Mutating an antibody Fv against a bacterial DNA repair methyltransferase

The starting design is an antibody Fv whose heavy and light chains sit across helices and loops of a bacterial methylated-DNA--[protein]-cysteine S-methyltransferase. All structures and binding outcomes here are computed predictions, with nothing measured in an experiment.

Target: MTEKPEKRNFFQDVYEVVEQIPAGRVTSYGAIASYLGSKGSARMVGWALIASHPAIKIPAHRVVNRIGMLTGSQHFDSPNAMQERLEQEGVKVENNQVVDFQKLFWDPAKELL

Starting design: VH: EVQLVQSGAEVKKPGSSVKVSCKASGYTFASYFKSWVRQAPGQGLEWMGVIMPAADFTNYAQKFQGRVTITADESTSTAYMELSSLRSEDTAVYYCARLDYRENEDKDYWGQGTLVTVSS VL: NFMLTQPHSVSESPGKTVTISCTRSSGGIGLNDVQWYQQRPGSAPTTVIYETNKRASGVPDRFSGSIDSSSNSASLTISGLKTEDEADYYCQSDDETTNHDVFGGGTKLTVL

Co-folded model of the target and the binder:
């Protein structure tokens, strides 16, 4: 009999926030880290998203860096997968960067009251 | 209070392996990252890798990929770093660290360091 | 993928101000936070600055951190220098592609 322990950790907190990002909106690694308080940093949010890839289905494509660049794209199934997922949701991407990033920005500290 | 206590100094021969331990107390071990950083004599800091035990997550510097293994034992709150195929240039002080800033303290914690000397 | 370049050594007199630079070779210095560590001889490093410009607990307010996008660098500034500030200082940032930590080469501060 194998039972997975239920553990609270920073990765689970990140996944719960990422699941709430609406289609057509984006947020940043730093905004997630800030919302979670002093639990981690933008780098650690990046690690959590890397770890989610094989088994945890979350909208990781909606998380970009602080200027709207798709720095996580290498962890998707193909080089263009992240951009294609965003474009399917109406988010324009040019030169590996979200167009109108400020307008599309979803700040969990403001949105998850 | 948070403490990281490392195993004692070791003298190793080239080609062998070393396993350094880092016992943690004063915090929830499994939910924090444990980083490994080394410093050769008279040299700067060099990042080796990280573990987050609760997520079974490790990430290693390219230079050490294939020679380093970082593990953790949650029941003893101890992280381990094993470096294989040792060479003289692996002579260094090896540090474990918790570099996750948390509420109210805004600081990191470092072990005291473990000197590993590789000589014939 | 990138390097953080620091001057090998700097020196300044007690009471004066010193600035230690940390220049990123490619990509933008402002894309990731910069940390600064202090290491005295025989001791483990300790954090003095995290999140680019925030002082760690117990660090005097004469320590400050900043970035300058035009020179693609971060700076640690220490005002009112004291002899106890004599140490090695390392900057650190992460590589946004690999999520690995990158350290600068270190700067030896001598207080004359």
């Amino acid at each position: 009999m194998t039972e997975k322990p239920e553990k609270r950790n920073f990765f689970q907190d990140v996944y719960e926030v990422v699941e709430q990002i609406p289609a057509g909106r984006v947020t940043s690694y730093g905004a997630i880290a800030s919302y979670l308080g002093s639990k981690g940093s933008a780098r650690m949010v990046g690690w959590a998203l890397i770890a989610s890839h094989p088994a945890i289905k979350i909208p990781a494509h909606r998380v970009v860096n602080r200027i709207g660049m798709l720095t996580g794209s290498q962890h998707f199934d193909s080089p263009n997968a992240m951009q294609e997922r965003l474009e399917q949701e109406g988010v324009k991407v040019e030169n590996n960067q979200v167009v109108d990033f400020q307008k599309l920005f979803w700040d969990p500290a403001k949105e998850l009251l | 209070e948070v403490q990281l206590v490392q195993s004692g100094a070791e003298v190793k021969k080239p080609g062998s392996s070393v396993k350094v331990s880092c016992k943690a107390s004063g915090y929830t071990f499994a939910s924090y990252f444990k980083s490994w950083v080394r410093q050769a004599p008279g040299q700067g800091l060099e990042w080796m890798g990280v573990i987050m035990p609760a997520a079974d997550f490790t990430n290693y510097a390219q230079k050490f990929q294939g020679r380093v293994t970082i593990t953790a034992d949650e029941s003893t709150s101890t992280a381990y770093m094993e470096l294989s195929s040792l060479r003289s240039e692996d002579t260094a002080v090896y540090y474990c660290a918790r570099l996750d800033y948390r509420e109210n303290e805004d600081k990191d914690y470092w072990g005291q360091g473990t000197l590993v000397t590789v000589s014939s | 993928n990138f390097m953080l370049t620091q001057p090998h050594s700097v020196s300044e007199s007690p009471g004066k101000t010193v600035t230690i630079s940390c220049t990123r070779s490619s990509g933008g210095i402002g894309l990731n936070d910069v940390q600064w560590y202090q290491q005295r001889p025989g001791s483990a490093p300790t954090t003095v600055i995290y999140e680019t410009n925030k002082r760690a607990s117990g660090v005097p307010d004469r320590f400050s951190g900043s970035i300058d996008s035009s020179s693609n660098s971060a700076s640690l500034t220490i005002s009112g220098l004291k002899t106890e500030d004599e140490a090695d200082y390392y900057c650190q940032s992460d590589d946004e592609t690999t999520n690995h930590d990158v350290f600068g080469g270190g700067t030896k501060l001598t207080v004359l």

Numbering runs sequentially along each chain, without an antibody numbering scheme. Heavy F33, V50, M52 and F57 gather around a hydrophobic patch formed by target F11, M44 and W47. Beside it, light D101 and D33 form salt bridges with target R43 and R66, respectively. Each variant is built on the baseline, the best design so far.

Heavy M52 rests against target N9 and F11. Does the heavy M52Y variant bind more tightly than the starting design? Yes, it is predicted to, and it becomes the baseline. Tyrosine keeps that packing and adds a hydrogen bond to the backbone of target F10, while the light T97 backbone gains one to target H75. A ring with a polar tip probably suits this border between hydrophobic surface and exposed backbone.

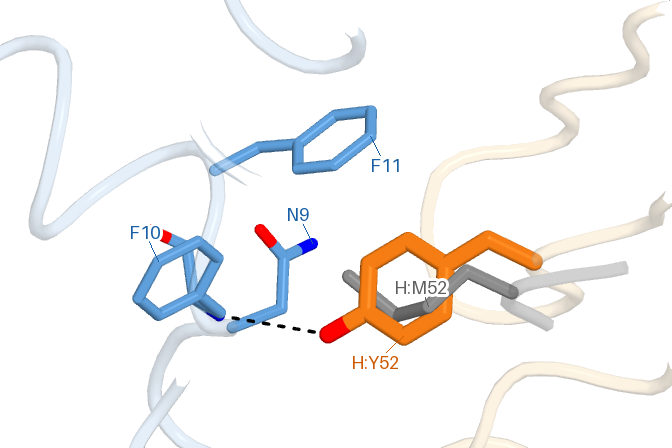
Heavy M52Y beside target N9, F10 and F11, with the old side chain gray, the new one orange and target residues blue. Dashes in these pictures mark polar contacts in a single prediction; the text counts only contacts that most of the models share.

Heavy F57 lies against target F11, W47 and A51, and light L31 contacts target R66 and I67. Which binds more tightly, the variant with heavy F57R and light L31R, or the baseline? The baseline, by a wide predicted margin. Neither arginine can be placed reliably. Putting charges into hydrophobic contacts is a plausible cause, though the blame cannot be divided.

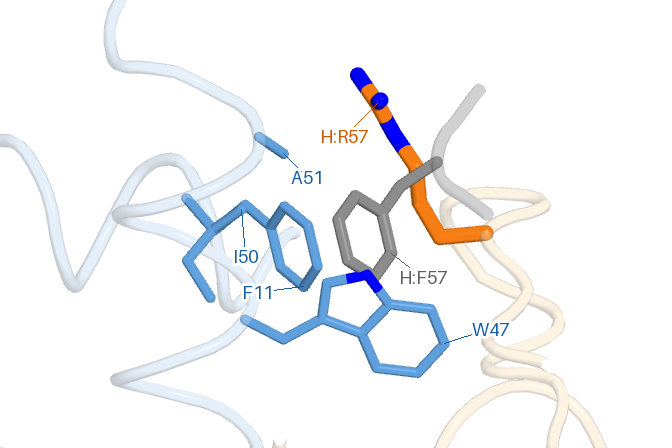
Heavy F57R with target F11, W47, I50 and A51.

Heavy Y52 engages target N9, F10 and F11, whereas heavy N59 only grazes target W47 and I50. Are heavy Y52S and N59V together likely to hurt the interaction? Yes, predicted binding suffers badly. The positions of both new residues are uncertain. Serine is probably too short to replace the tyrosine's contacts, but the valine may also contribute.

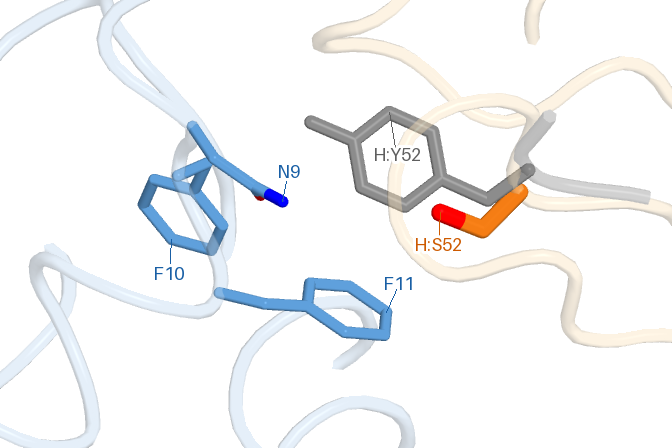
Heavy Y52S with target N9, F10 and F11.

Gain, loss or no change from heavy Y52L alone, which replaces that same tyrosine? A large predicted loss. Leucine still meets target F11 but gives up N9 and the F10 hydrogen bond, and the binder shifts. Hydrophobic bulk alone seems insufficient here, perhaps because a branched side chain lacks the reach of tyrosine or methionine.

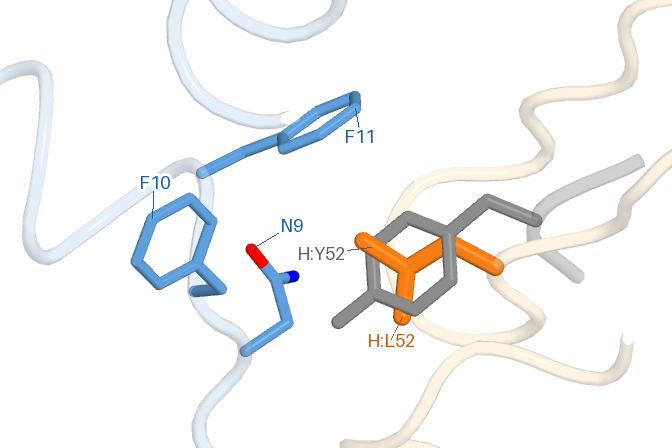
Heavy Y52L with target N9, F10 and F11.

Heavy S31 has no lasting contact with the target, and light Q92 just brushes target R43. Is the binder improved by heavy S31Y with light Q92E? It appears not; predicted binding hardly changes, and the baseline stays. The tyrosine lies along target K7, R8 and N9, and the glutamate forms a salt bridge with R43. However, the binder shifts and loses contacts with target G40 and H75, which may cancel the additions.

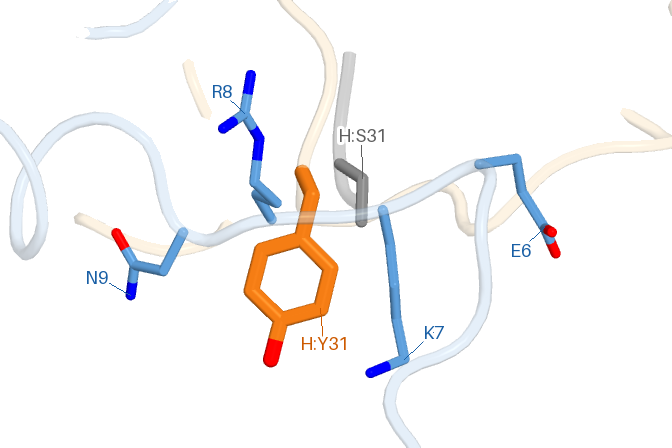
Heavy S31Y with target E6, K7, R8 and N9.

Heavy F33 touches target F11, M44 and W47, and heavy F57 touches F11, W47 and A51. Is the variant with heavy F33Y and F57I better, worse or the same? Far worse, by prediction. The tyrosine meets target R43 and M44, the isoleucine scarcely reaches A51, and heavy Y52 loses its hydrogen bond. Neither mutated residue now covers target F11 or W47, a likely reason for the combined loss.

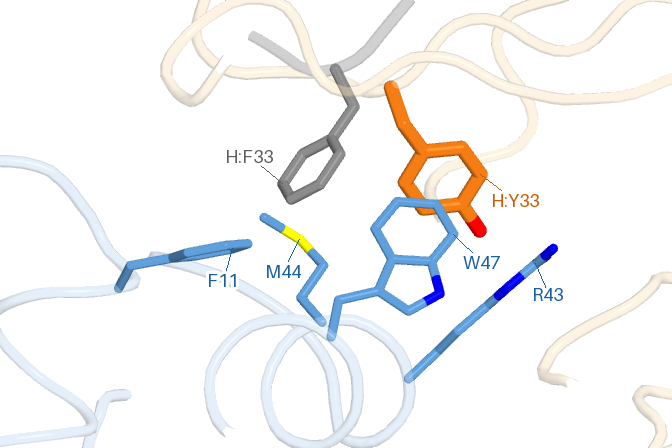
Heavy F33Y with target F11, R43, M44 and W47.

Light N32 makes only glancing contact with target R66. Does light N32L tighten binding? No, predicted binding is essentially unchanged, and the mutation is not kept. Leucine touches R66 just as lightly, so the change in polarity probably has little to act on.

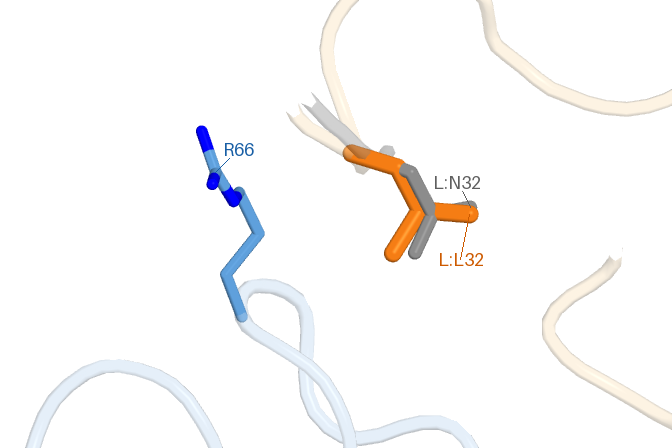
Light N32L with target R66.

Heavy Y101 has no consistent target partner, and light D94 lies against target R43. Between the baseline and a variant with heavy Y101L and light D94H, which binds more tightly? The variant, by a large predicted margin, and both mutations carry forward. The histidine touches target W47 as well as R43, while the leucine remains unengaged. Light E96 and N99 gain hydrogen bonds to target N65 and H75, respectively, although the light D33 salt bridge and light T97 hydrogen bond disappear. Extra cover for W47 is a plausible explanation, but neither mutation is tested alone.

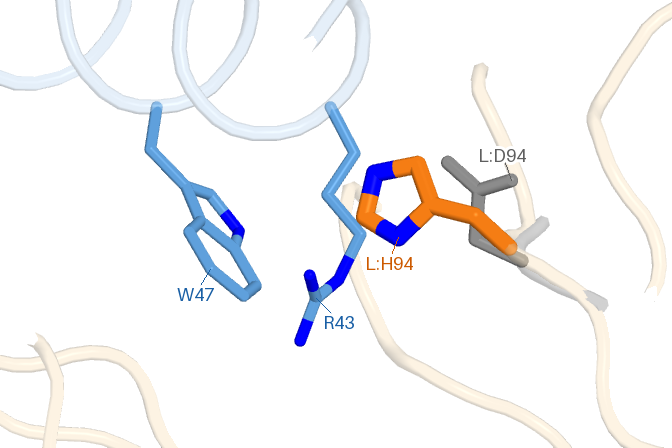
Light D94H with target R43 and W47.

Light T52 makes no sustained contact with the target. Is light T52N likely to hurt? No, the modelled interaction stays about the same, and the baseline stands. Asparagine finds no partner either, as expected for a position outside the interface.

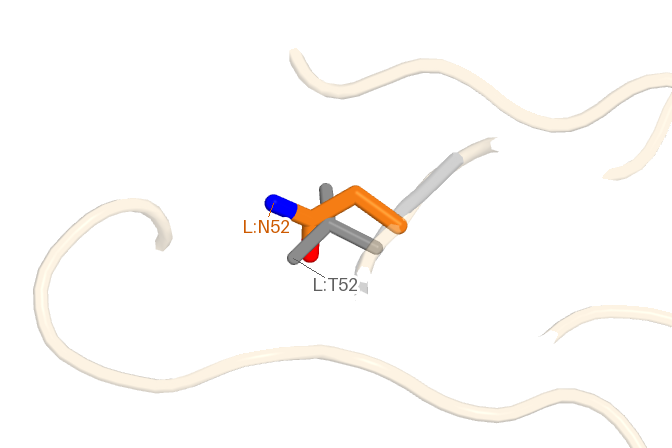
Light T52N, with no target residue near enough to draw.

Heavy F57 now spans target F11, W47, I50 and A51. Does heavy F57L bring a gain, a loss or no change? A large loss in predicted binding. Leucine retains only F11 and W47, the binder shifts, and heavy Y52 loses its hold on target N9 and F10. This single mutation suggests that the broad, flat ring provides a fit that a smaller hydrophobic group cannot.

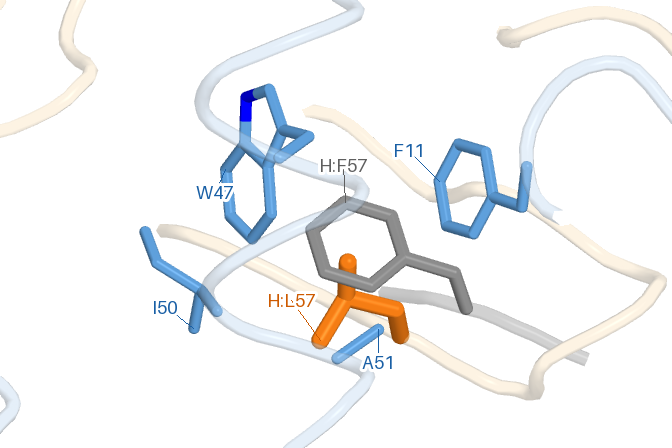
Heavy F57L with target F11, W47, I50 and A51.

While heavy F57 covers that patch, the light G30 backbone hydrogen-bonds to target R66. Do heavy F57N and light G30Q improve the binder? It appears not; computed binding worsens sharply. Glutamine preserves the backbone bond, but asparagine retains only target F11. Light H94 also leaves target W47, and light E96 leaves N65, despite new polar contacts elsewhere. The missing ring is the likelier cause, though the glutamine cannot be cleared.

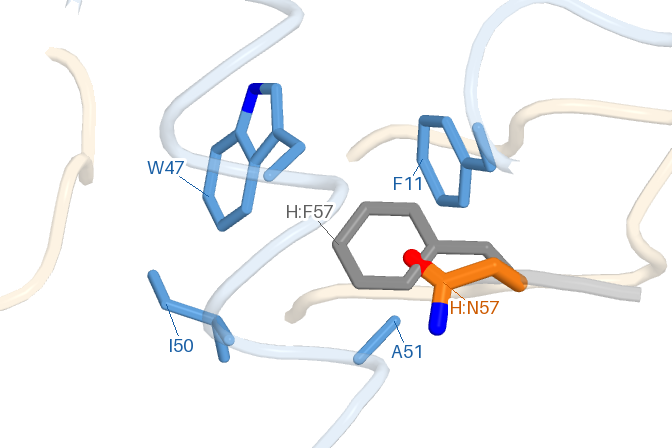
Heavy F57N with target F11, W47, I50 and A51.

Heavy D100 sits against target M44. Is heavy D100R better, worse or the same for binding? Better, according to the prediction, and it joins the baseline. Arginine hydrogen-bonds to the backbone of target K39. Nearby, heavy L99 settles onto target M44 and W47, and heavy L101 onto target F10. The long side chain probably anchors this loop where its leucines can pack.

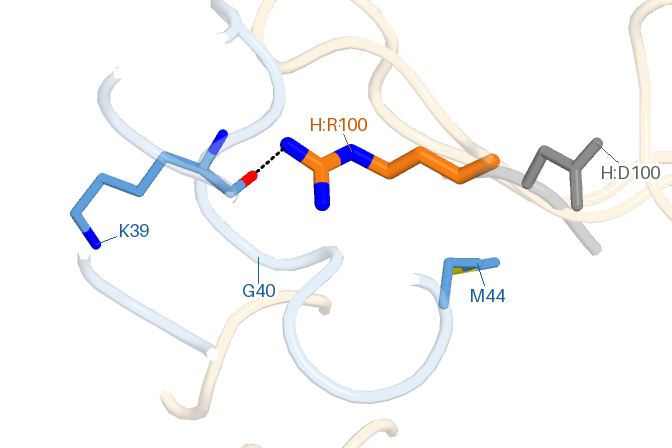
Heavy D100R with target K39, G40 and M44.

Heavy S31 now skims target R8. Does the heavy S31D variant bind more tightly than the baseline? No, the two are predicted to bind about equally, so serine stays. Aspartate merely brushes target K7. Opposite charges are nearby, but without a salt bridge they seem to add little.

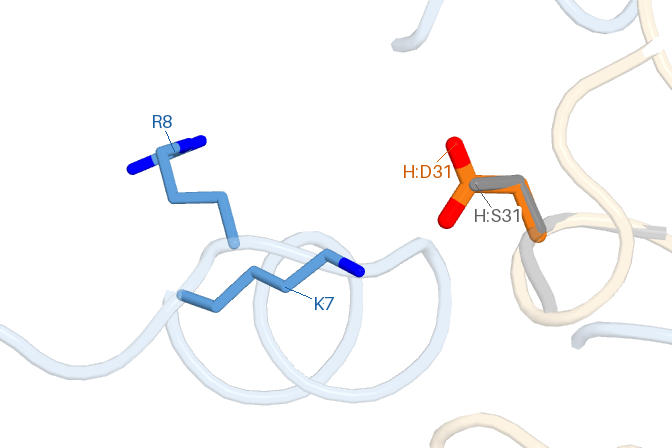
Heavy S31D with target K7 and R8.

Heavy A30 lightly touches target K7, and heavy F57 still covers target F11, W47, I50 and A51. Which binds more tightly, the variant with heavy A30E and F57L, or the baseline? The baseline is predicted to, by far. Glutamate finds no stable partner. Leucine this time reaches the same residues as phenylalanine, but heavy R100, L101 and R102 lose hydrogen bonds to target K39, S41 and L36, respectively. Contacts at the mutated sites do not explain the loss, although it agrees with the result for F57L alone.

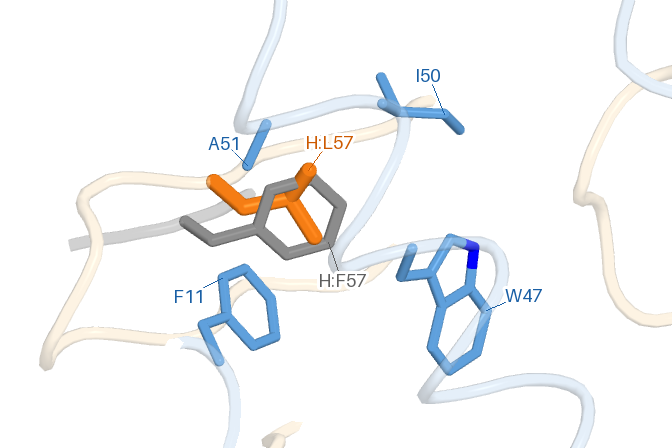
Heavy F57L with target F11, W47, I50 and A51.

Heavy V50 contacts target W47, and heavy L99 contacts both M44 and W47. Would heavy V50Y with L99I hurt the interaction? Yes, the predicted damage is large. Tyrosine still meets W47, but isoleucine keeps only M44, and heavy R102 and E103 lose contacts with target L36, S38 and K39. Crowding by the ring or altered branching at position 99 could disturb this loop; the pair does not show which.

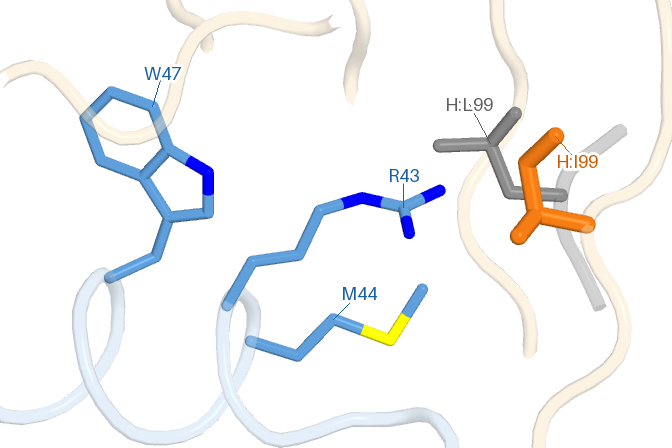
Heavy L99I with target R43, M44 and W47.

The best design overall carries heavy M52Y, D100R and Y101L with light D94H. It is predicted to bind far better than the start, with a confidently modelled interface.

Final design: VH: EVQLVQSGAEVKKPGSSVKVSCKASGYTFASYFKSWVRQAPGQGLEWMGVIYPAADFTNYAQKFQGRVTITADESTSTAYMELSSLRSEDTAVYYCARLRLRENEDKDYWGQGTLVTVSS VL: NFMLTQPHSVSESPGKTVTISCTRSSGGIGLNDVQWYQQRPGSAPTTVIYETNKRASGVPDRFSGSIDSSSNSASLTISGLKTEDEADYYCQSHDETTNHDVFGGGTKLTVL

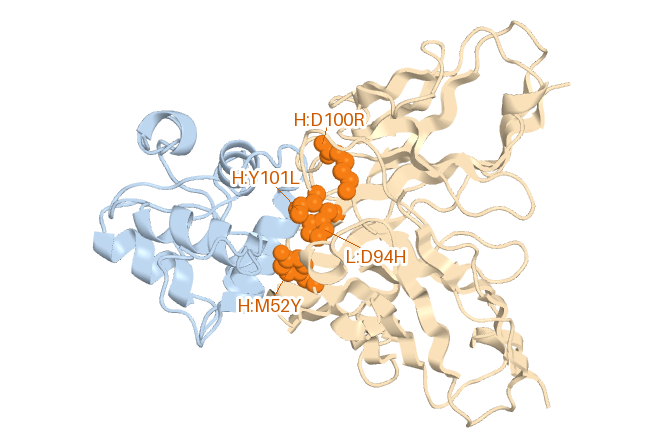
The final complex, with the target pale blue, the binder pale orange and side chains that differ from the start as orange spheres.

What does this target want from a binder? The predictions favor close hydrophobic cover of target F11, M44 and W47, supplied by heavy F33, V50, F57 and L99, with a tyrosine at heavy 52 reaching the target F10 backbone. Around that core, they favor arginine at heavy 100 for the target K39 backbone, and histidine at light 94 against target R43 and W47, together with leucine at heavy 101. Acidic light D101 keeps its pairing with target R43.

They argue against giving up the ring at heavy 57, smaller side chains at heavy 52, and the combination of heavy V50Y and L99I. The mutations tried at heavy 31 and light 32, 52 and 92 make little predicted difference, even when they add contacts.